# Binder design against Acinetobacter phage antitermination protein Q

The target is phage antitermination protein Q from Acinetobacter, or possibly one domain of it. Its site is mostly helical and combines hydrophobic patches with several acidic side chains. The binder is a 63-residue miniprotein that meets this surface mainly through two helices.

Target sequence: MSTTTARPHFSVAIDWKQRDIEQWLEQYGAWLLIGCRYENLGANSIMGKLLDMAQGVKSDNRRRALPRCNITDDEAEAIEALVKHISQTETPKAQKWVQIVVNYHIDGMSEETIAHRYNMSRFAVTRDKMNGIIRIVSKHSFLRSRLID

Starting binder sequence: HHGHYYLPDDLSPEERARIRKTLRRLRLIVRFRQRKAGFAGDRAALRRLAHIADIIEQLRPNV

A model of the two together, with the target as the first chain:
Amino acid sequence: MSTTTARPHFSVAIDWKQRDIEQWLEQYGAWLLIGCRYENLGANSIMGKLLDMAQGVKSDNRRRALPRCNITDDEAEAIEALVKHISQTETPKAQKWVQIVVNYHIDGMSEETIAHRYNMSRFAVTRDKMNGIIRIVSKHSFLRSRLID
Amino acid sequence: HHGHYYLPDDLSPEERARIRKTLRRLRLIVRFRQRKAGFAGDRAALRRLAHIADIIEQLRPNV
């Protein structure tokens, strides 16, 4: 019988096979937006202020429609734990690829916007995003990707 | 006498539950934003987010 330790167990916390990694990340992006906008602000100058400060702008400054969010708070927490683990364990080169994956799938930025932000060609953005996804699922066997099927 | 935060004394159990859920969500949002700010080297954002994280942890035990 094995002893459980205080390490992250995100790989077994949820049913990762329910979606591919691109869908999980896009759902986490939706959850981040919806979680910021709907919660009770009845105590409320404090919660509204915290929300505004965490976003760096008021919520009505967002430029995209709220996506439909179909994940639970437990699923969002597992995705955050995965992304945190990846950011802590990847090489500097792969961390750039991962950041582009985050910008595209979580933040919802276009490849054109990402290219401008990092002074890259659009081709290099597409390449680094695909490399990032492939690297993530190659190192985490519980994940699926539309790119590897 | 400023810079501390508190909740009204007369919150119902239902209001308390909603506030707990909101604080859990805010903790995750702040953690995500802190990681992005750290990657970008954005020290001003890191200081702002650390202050927000402190407020969240000050409030959580009181709900």

Every structure and outcome described here is computed, and none has been confirmed by experiment.

## The first helix and the target's aromatic and acidic surface

Trial 1 changes binder leucine 23 to alanine and arginine 35 to isoleucine, and the binder ends up with better predicted binding. Ala23 only grazes target Met47, where leucine made firmer contact. Ile35 gives up arginine's salt bridge to target Glu80 but stays against Lys84, while binder Phe39 gains target Ser87 and Val98. Removing a positive charge beside a lysine may help, though this trial cannot separate the replacements. Both enter the working design.

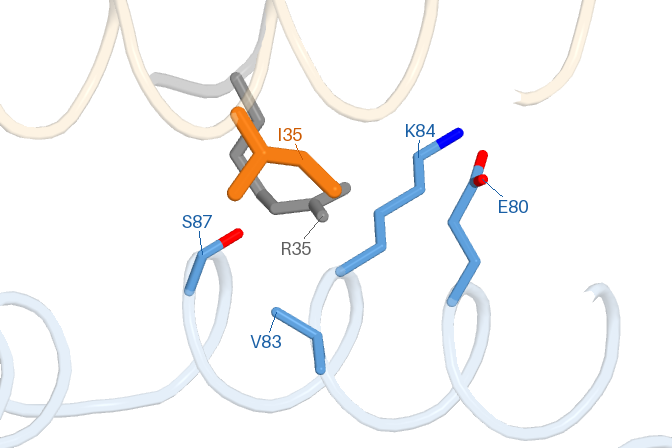
Arginine 35 to isoleucine beside target Glu80, Val83, Lys84 and Ser87, with the old side chain gray, the new one orange and target residues blue. Here and below, any dashes link polar atoms that lie close in one sampled model; the text counts only contacts that most of the models share.

In trial 2, changing binder arginine 24 to lysine and leucine 28 to isoleucine is predicted to be binding-neutral. Lys24 keeps the salt bridges to target Asp74 and Glu77 but no longer rests on Asp73. Ile28 adds target Tyr28 to the existing contacts with Trp31, Glu77 and Glu80. A loss and a gain may be cancelling, and the working design stays as it is.

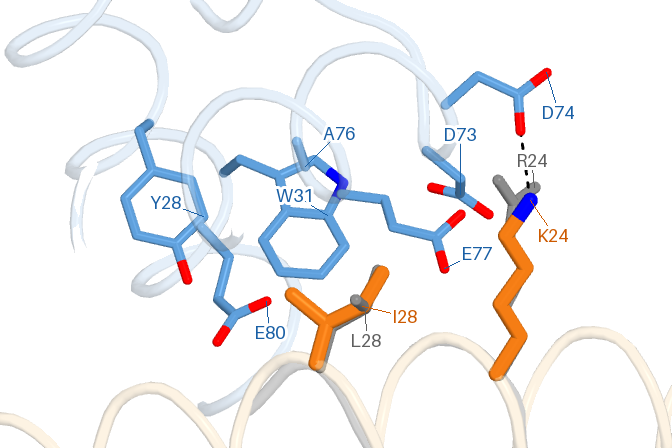
Leucine 28 to isoleucine and arginine 24 to lysine, with target Tyr28, Trp31, Asp73, Asp74, Glu77 and Glu80.

Trial 3 takes binder phenylalanine 32 to valine, and the variant's predicted affinity is far lower than the working design's. The phenyl ring lies against a hydrophobic cluster formed by target Tyr28, Leu32, Val102 and Ile106. With valine, the binder cannot be placed reliably on the target. A short, branched side chain is probably a poor substitute for the broad ring, so Phe32 stays.

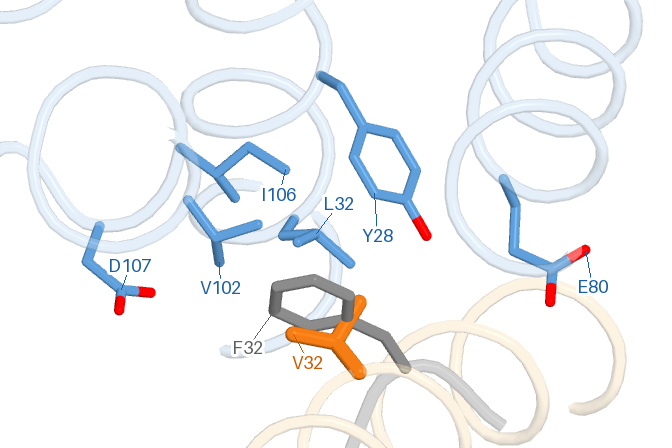
Phenylalanine 32 to valine among target Tyr28, Leu32, Val102 and Ile106.

With arginine 25 to valine and leucine 26 to methionine, in trial 4, the binder is expected to bind far less avidly. Arg25 lies against target Trp31 and forms a salt bridge with Asp73, while binder Leu26 contacts target Leu50 and Leu51. The variant has no dependable bound structure. Valine offers neither arginine's reach nor its charge, but methionine could share the blame. Neither is kept.

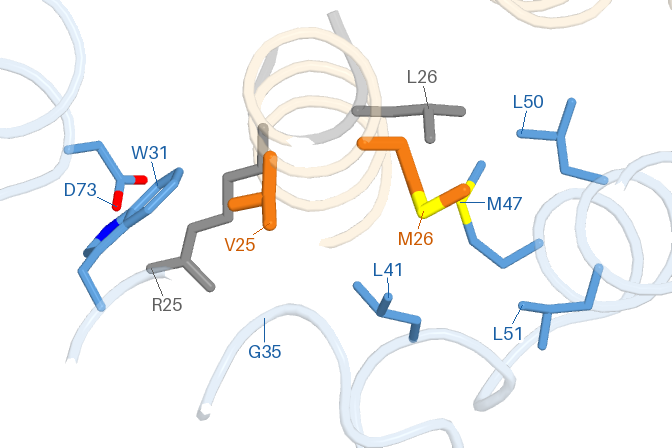
Arginine 25 to valine and leucine 26 to methionine, with target Trp31, Leu50, Leu51 and Asp73.

If binder isoleucine 29 were changed to methionine and leucine 59 to tryptophan, as in trial 5, binding is predicted to suffer. Met29 settles against target Leu32, which isoleucine only brushes. On the second helix, Trp59 meets target Met47 and Leu50, where leucine met Ile46 and Met47. Binder Arg33 also gains target Ala54. These contacts do not explain the decline, and the pair is dropped.

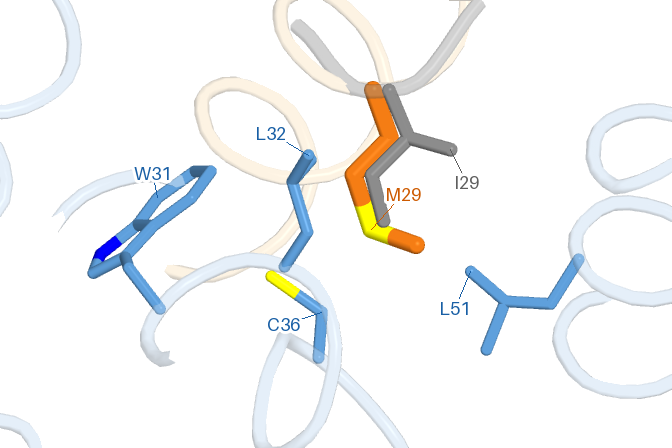
Isoleucine 29 to methionine near target Trp31, Leu32, Cys36 and Leu51.

Trial 6 concerns binder arginine 25 to aspartate alone: predicted binding worsens sharply. No trustworthy complex emerges. The replacement would put a negative charge near target Asp73, arginine's salt-bridge partner, and remove the long side chain lying against target Trp31. Together with trial 4, this suggests that the position needs length, positive charge or both. Arg25 remains.

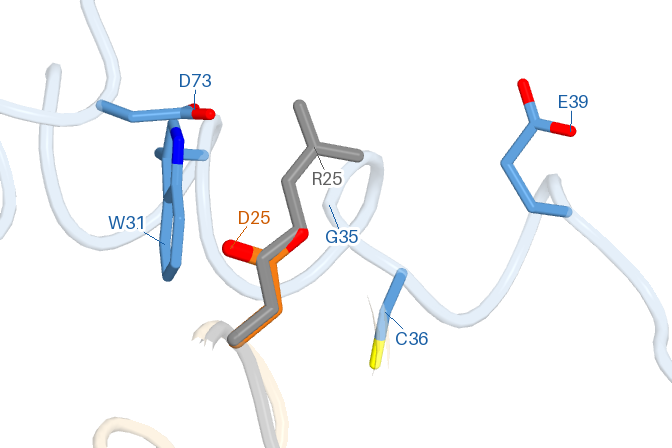
Arginine 25 to aspartate near target Trp31, Glu39 and Asp73.

Trial 7 changes binder arginine 18 to tyrosine and phenylalanine 32 to isoleucine, and modelled binding ends up far worse. The variant's placement is too uncertain to read new contacts from it. In the working design, Arg18 has no consistent partner, whereas Phe32 sits in the target's hydrophobic cluster. By analogy with valine, isoleucine is the likelier cause, although it is not tested alone. Both are set aside.

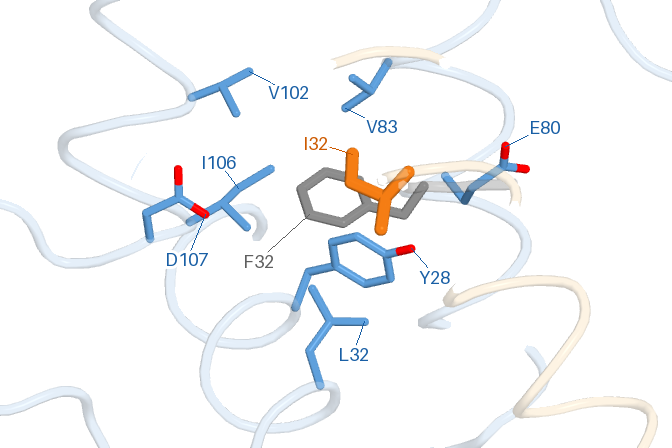
Phenylalanine 32 to isoleucine among target Tyr28, Leu32, Val102 and Ile106.

For this binder, leucine 28 to isoleucine by itself, in trial 8, helps predicted binding. Ile28 again reaches target Tyr28 while keeping Trp31, Glu77 and Glu80. Binder Ile29, Arg31 and Ile35 gain target Trp31, Glu80 and Val83 respectively, though binder Phe39 loses target Val98. Branching nearer the backbone seems to fit this spot, and the comparison with trial 2 implies that Lys24 offset the benefit there. Ile28 joins the working design.

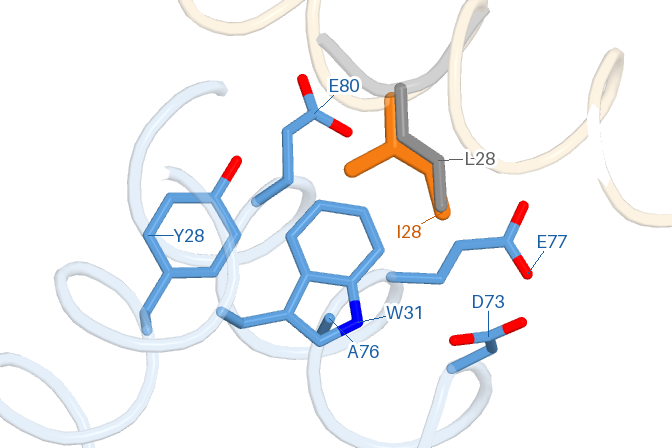
Leucine 28 to isoleucine beside target Tyr28, Trp31, Glu77 and Glu80.

## The far end and middle of the first helix

Trial 9 takes binder phenylalanine 39 to tryptophan, and computed affinity comes out higher than the working design's. Phenylalanine contacts target Ser87 and Gln99. Tryptophan keeps both, extends to target Val98 and Val102, and forms a hydrogen bond with Gln95. Its larger ring, which carries an NH donor, plausibly suits this mix of nonpolar and polar neighbours. Binder Arg31 also gains a salt bridge to target Glu80. Trp39 is carried forward.

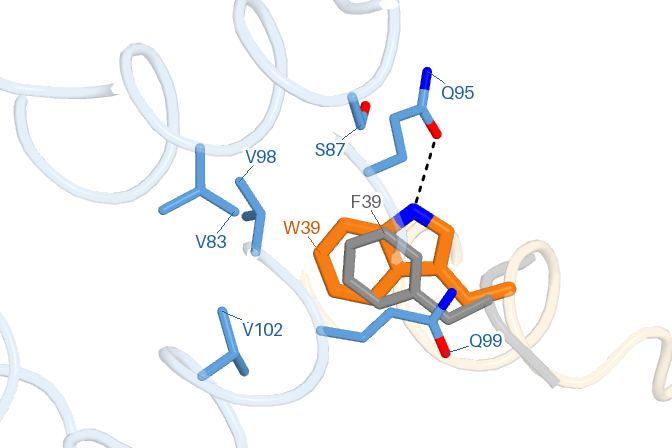
Phenylalanine 39 to tryptophan with target Ser87, Gln95, Val98, Gln99 and Val102.

With lysine 36 to tyrosine, in trial 10, the binder is expected to bind much as before. The salt bridge to target Asp107 becomes a hydrogen bond, and the ring leans on target Val102. Meanwhile, binder Phe32 loses its own contact with that valine. The exchange appears roughly even, and the working design keeps Lys36.

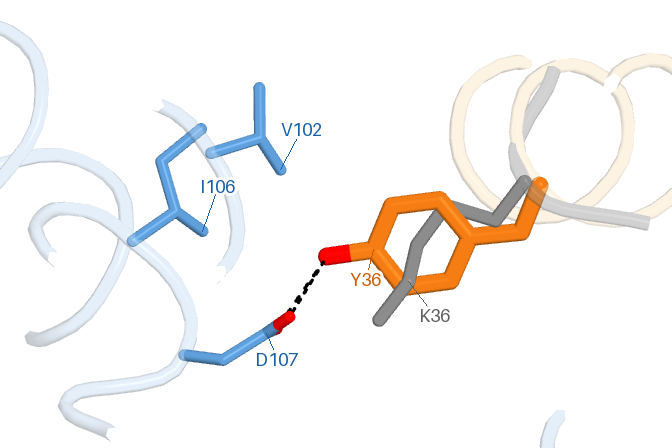
Lysine 36 to tyrosine beside target Val102, Ile106 and Asp107.

If binder isoleucine 28 were changed to lysine, as in trial 11, predicted binding would be severely compromised. Isoleucine's contacts with target Tyr28, Trp31, Glu77 and Glu80 give way to an arrangement too uncertain to interpret. Those glutamates might seem to invite a positive charge, but nonpolar packing against the aromatic rings probably matters more. Ile28 stays.

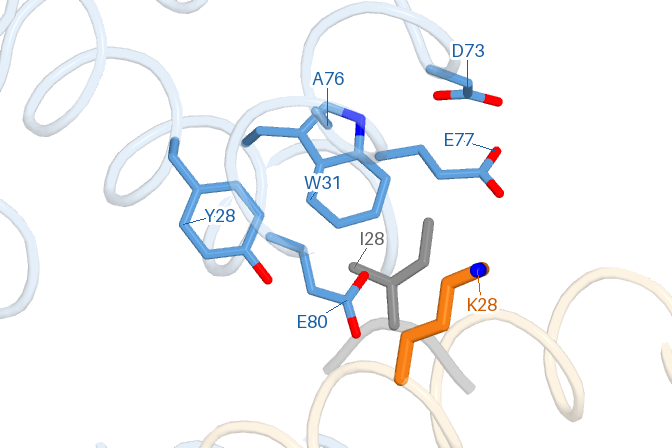
Isoleucine 28 to lysine with target Tyr28, Trp31, Glu77 and Glu80.

## The patches around target Met47 and Leu32

Trial 12 returns binder alanine 23 to leucine: predicted binding improves. Leucine rests against target Met47, which alanine hardly reaches, and binder Ile19 joins it there. Better coverage of this hydrophobic side chain apparently outweighs polar contacts lost elsewhere, including the salt bridge from binder Arg31 to target Glu80. Leu23 is adopted. This also suggests that the gain in trial 1 came from Ile35.

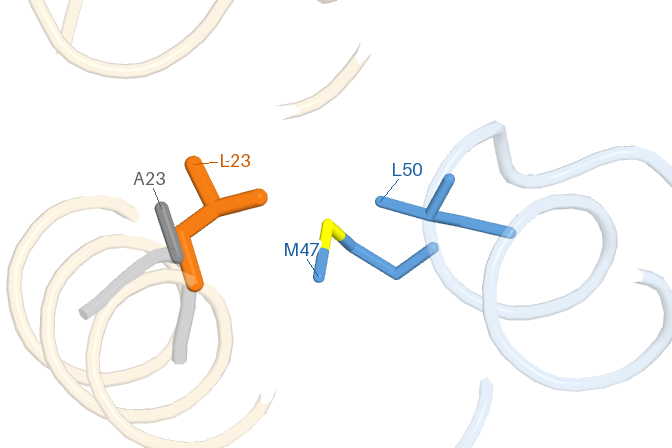
Alanine 23 to leucine beside target Met47 and Leu50.

As for phenylalanine 32 to alanine with lysine 36 to asparagine, in trial 13, the binder ends up with worse predicted binding. Ala32 retains only target Leu32 from the hydrophobic cluster, and binder Asn36 makes a hydrogen bond to target Asp107 in place of the salt bridge. The missing ring is the likelier cause. The decline is milder than with valine or isoleucine, perhaps because alanine suits a helix better or because the working design now has more support elsewhere. Neither replacement is kept.

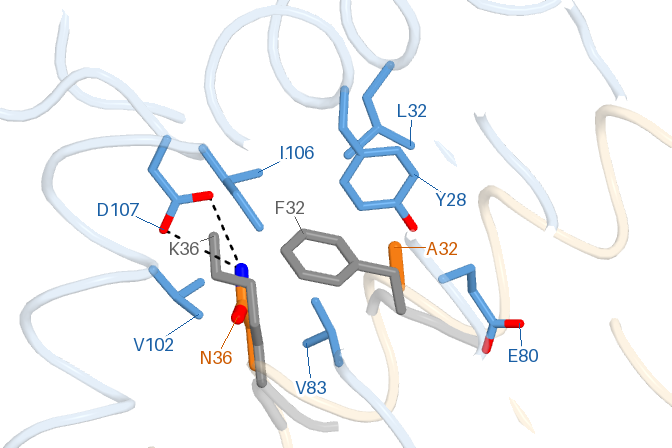
Phenylalanine 32 to alanine and lysine 36 to asparagine, with target Tyr28, Leu32, Val102, Ile106 and Asp107.

In trial 14, changing binder leucine 26 to histidine and histidine 51 to aspartate is neutral for modelled binding. Position 26 trades target Leu50 and Leu51 for target Glu39, a plausible partner for a polar ring. On the second helix, Asp51 loses histidine's faint contact with target Met53. The new partner at position 26 may make up for the lost packing. The working design is unchanged.

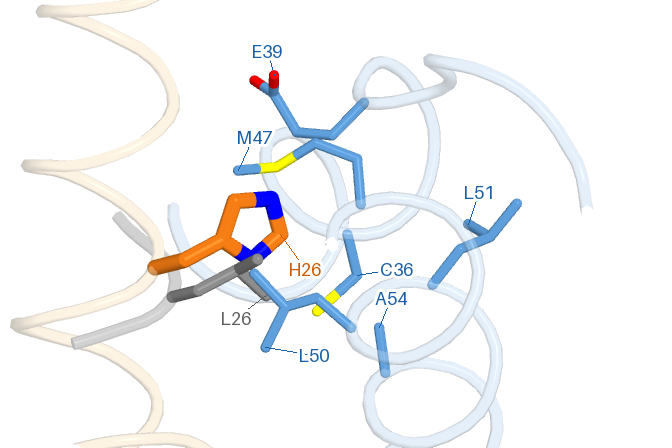
Leucine 26 to histidine near target Glu39, Met47, Leu50 and Leu51.

## The flanks at target Met53 and Val102

Trial 15 takes binder isoleucine 52 to alanine and asparagine 62 to glutamine, and predicted affinity is higher than the working design's. Both lie on the second helix. Ala52 still contacts target Met53, and position 62 has no lasting partner in either form. Binder Thr22 and Arg25 gain target Cys36, and Arg25 forms a hydrogen bond to the backbone of target Gly35. A smaller residue at 52 may let the binder settle against that loop, but neither replacement is isolated. Both go forward.

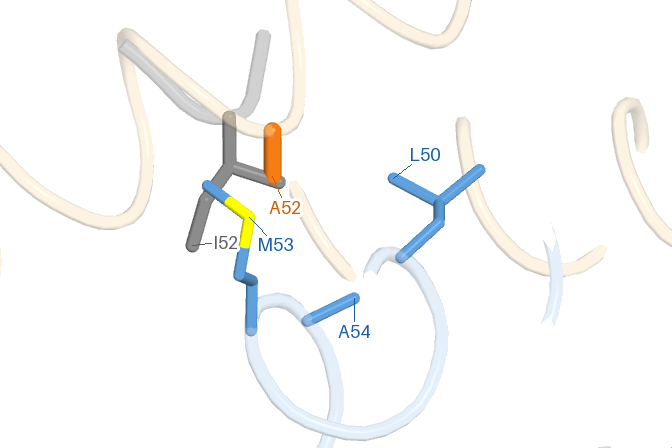
Isoleucine 52 to alanine beside target Leu50, Met53 and Ala54.

With lysine 36 to glutamate, in trial 16, the binder is predicted to hold the target about as well as before. Glu36 touches target Val102 but puts a negative charge near Asp107, where lysine made a salt bridge. Tolerance of this reversal suggests that the bridge contributes little, in contrast to the reversal at binder position 25. Lys36 is retained.

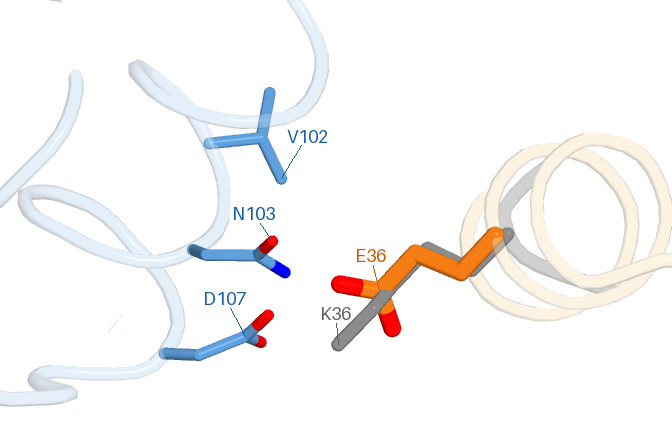
Lysine 36 to glutamate near target Val102, Asn103 and Asp107.

If binder tryptophan 39 were returned to phenylalanine and alanine 52 to isoleucine, as in trial 17, binding would be expected to weaken. Phe39 keeps target Ser87 and Gln99 but loses Val98, Val102 and the hydrogen bond to Gln95. Binder Ile52 adds target Ala54, which binder Val30 loses. The result agrees with trials 9 and 15, though each replacement's share is unknown. Neither is kept.

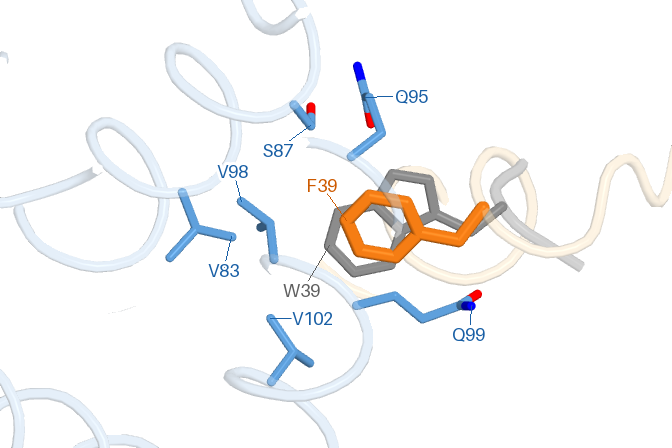
Tryptophan 39 to phenylalanine with target Ser87, Gln95, Val98, Gln99 and Val102.

Trial 18 pairs binder lysine 36 to arginine with arginine 48 to leucine: predicted binding holds. Arg36 preserves the salt bridge to target Asp107 and touches Val102, but approaches the positive charge of target Arg117, and binder Phe32 loses target Val102. Binder Leu48 rests on target Met53 as arginine did, so charge seems dispensable there. The working design stands.

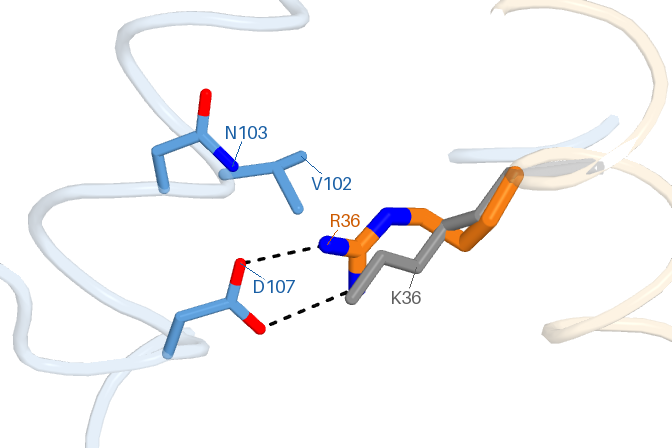
Lysine 36 to arginine near target Val102, Asn103 and Asp107.

## The whole interface

The best design overall is that of trial 15, with far better predicted binding than the start and a confidently modelled interface. It carries leucine 28 to isoleucine, arginine 35 to isoleucine, phenylalanine 39 to tryptophan, isoleucine 52 to alanine and asparagine 62 to glutamine.

Final binder sequence: HHGHYYLPDDLSPEERARIRKTLRRLRIIVRFRQIKAGWAGDRAALRRLAHAADIIEQLRPQV

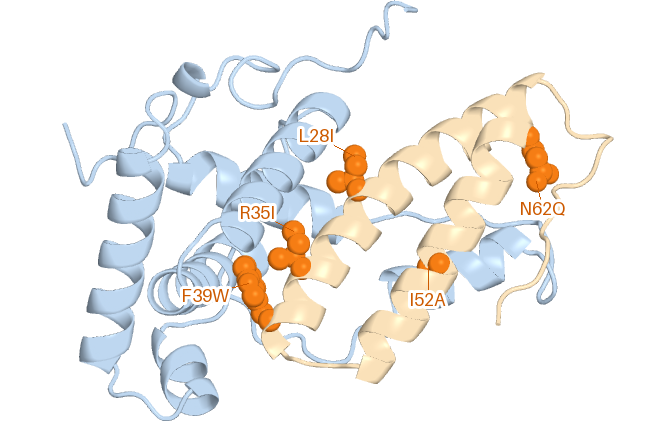
The whole final complex, with the target pale blue, the binder pale orange and side chains that differ from the start as orange spheres.

The predictions favor an interface carried by the binder's first helix. At its centre are Arg25 against target Trp31 and Asp73, Ile28 against target Tyr28 and Trp31, and Phe32 among target Tyr28, Leu32, Val102 and Ile106. To either side, they prefer leucine at 23 to cover target Met47 and tryptophan at 39 to reach target Gln95, Val98 and Val102. Less direct evidence supports arginine at 24, isoleucine at 35 and a small side chain at 52.

Binder position 36 accepts either charge or an aromatic ring with little predicted effect, and positions 26, 48 and 51 tolerate the paired replacements tried. The predictions argue against an acidic or short side chain at 25, lysine at 28, methionine at 29 combined with tryptophan at 59, and loss of the aromatic ring at 32.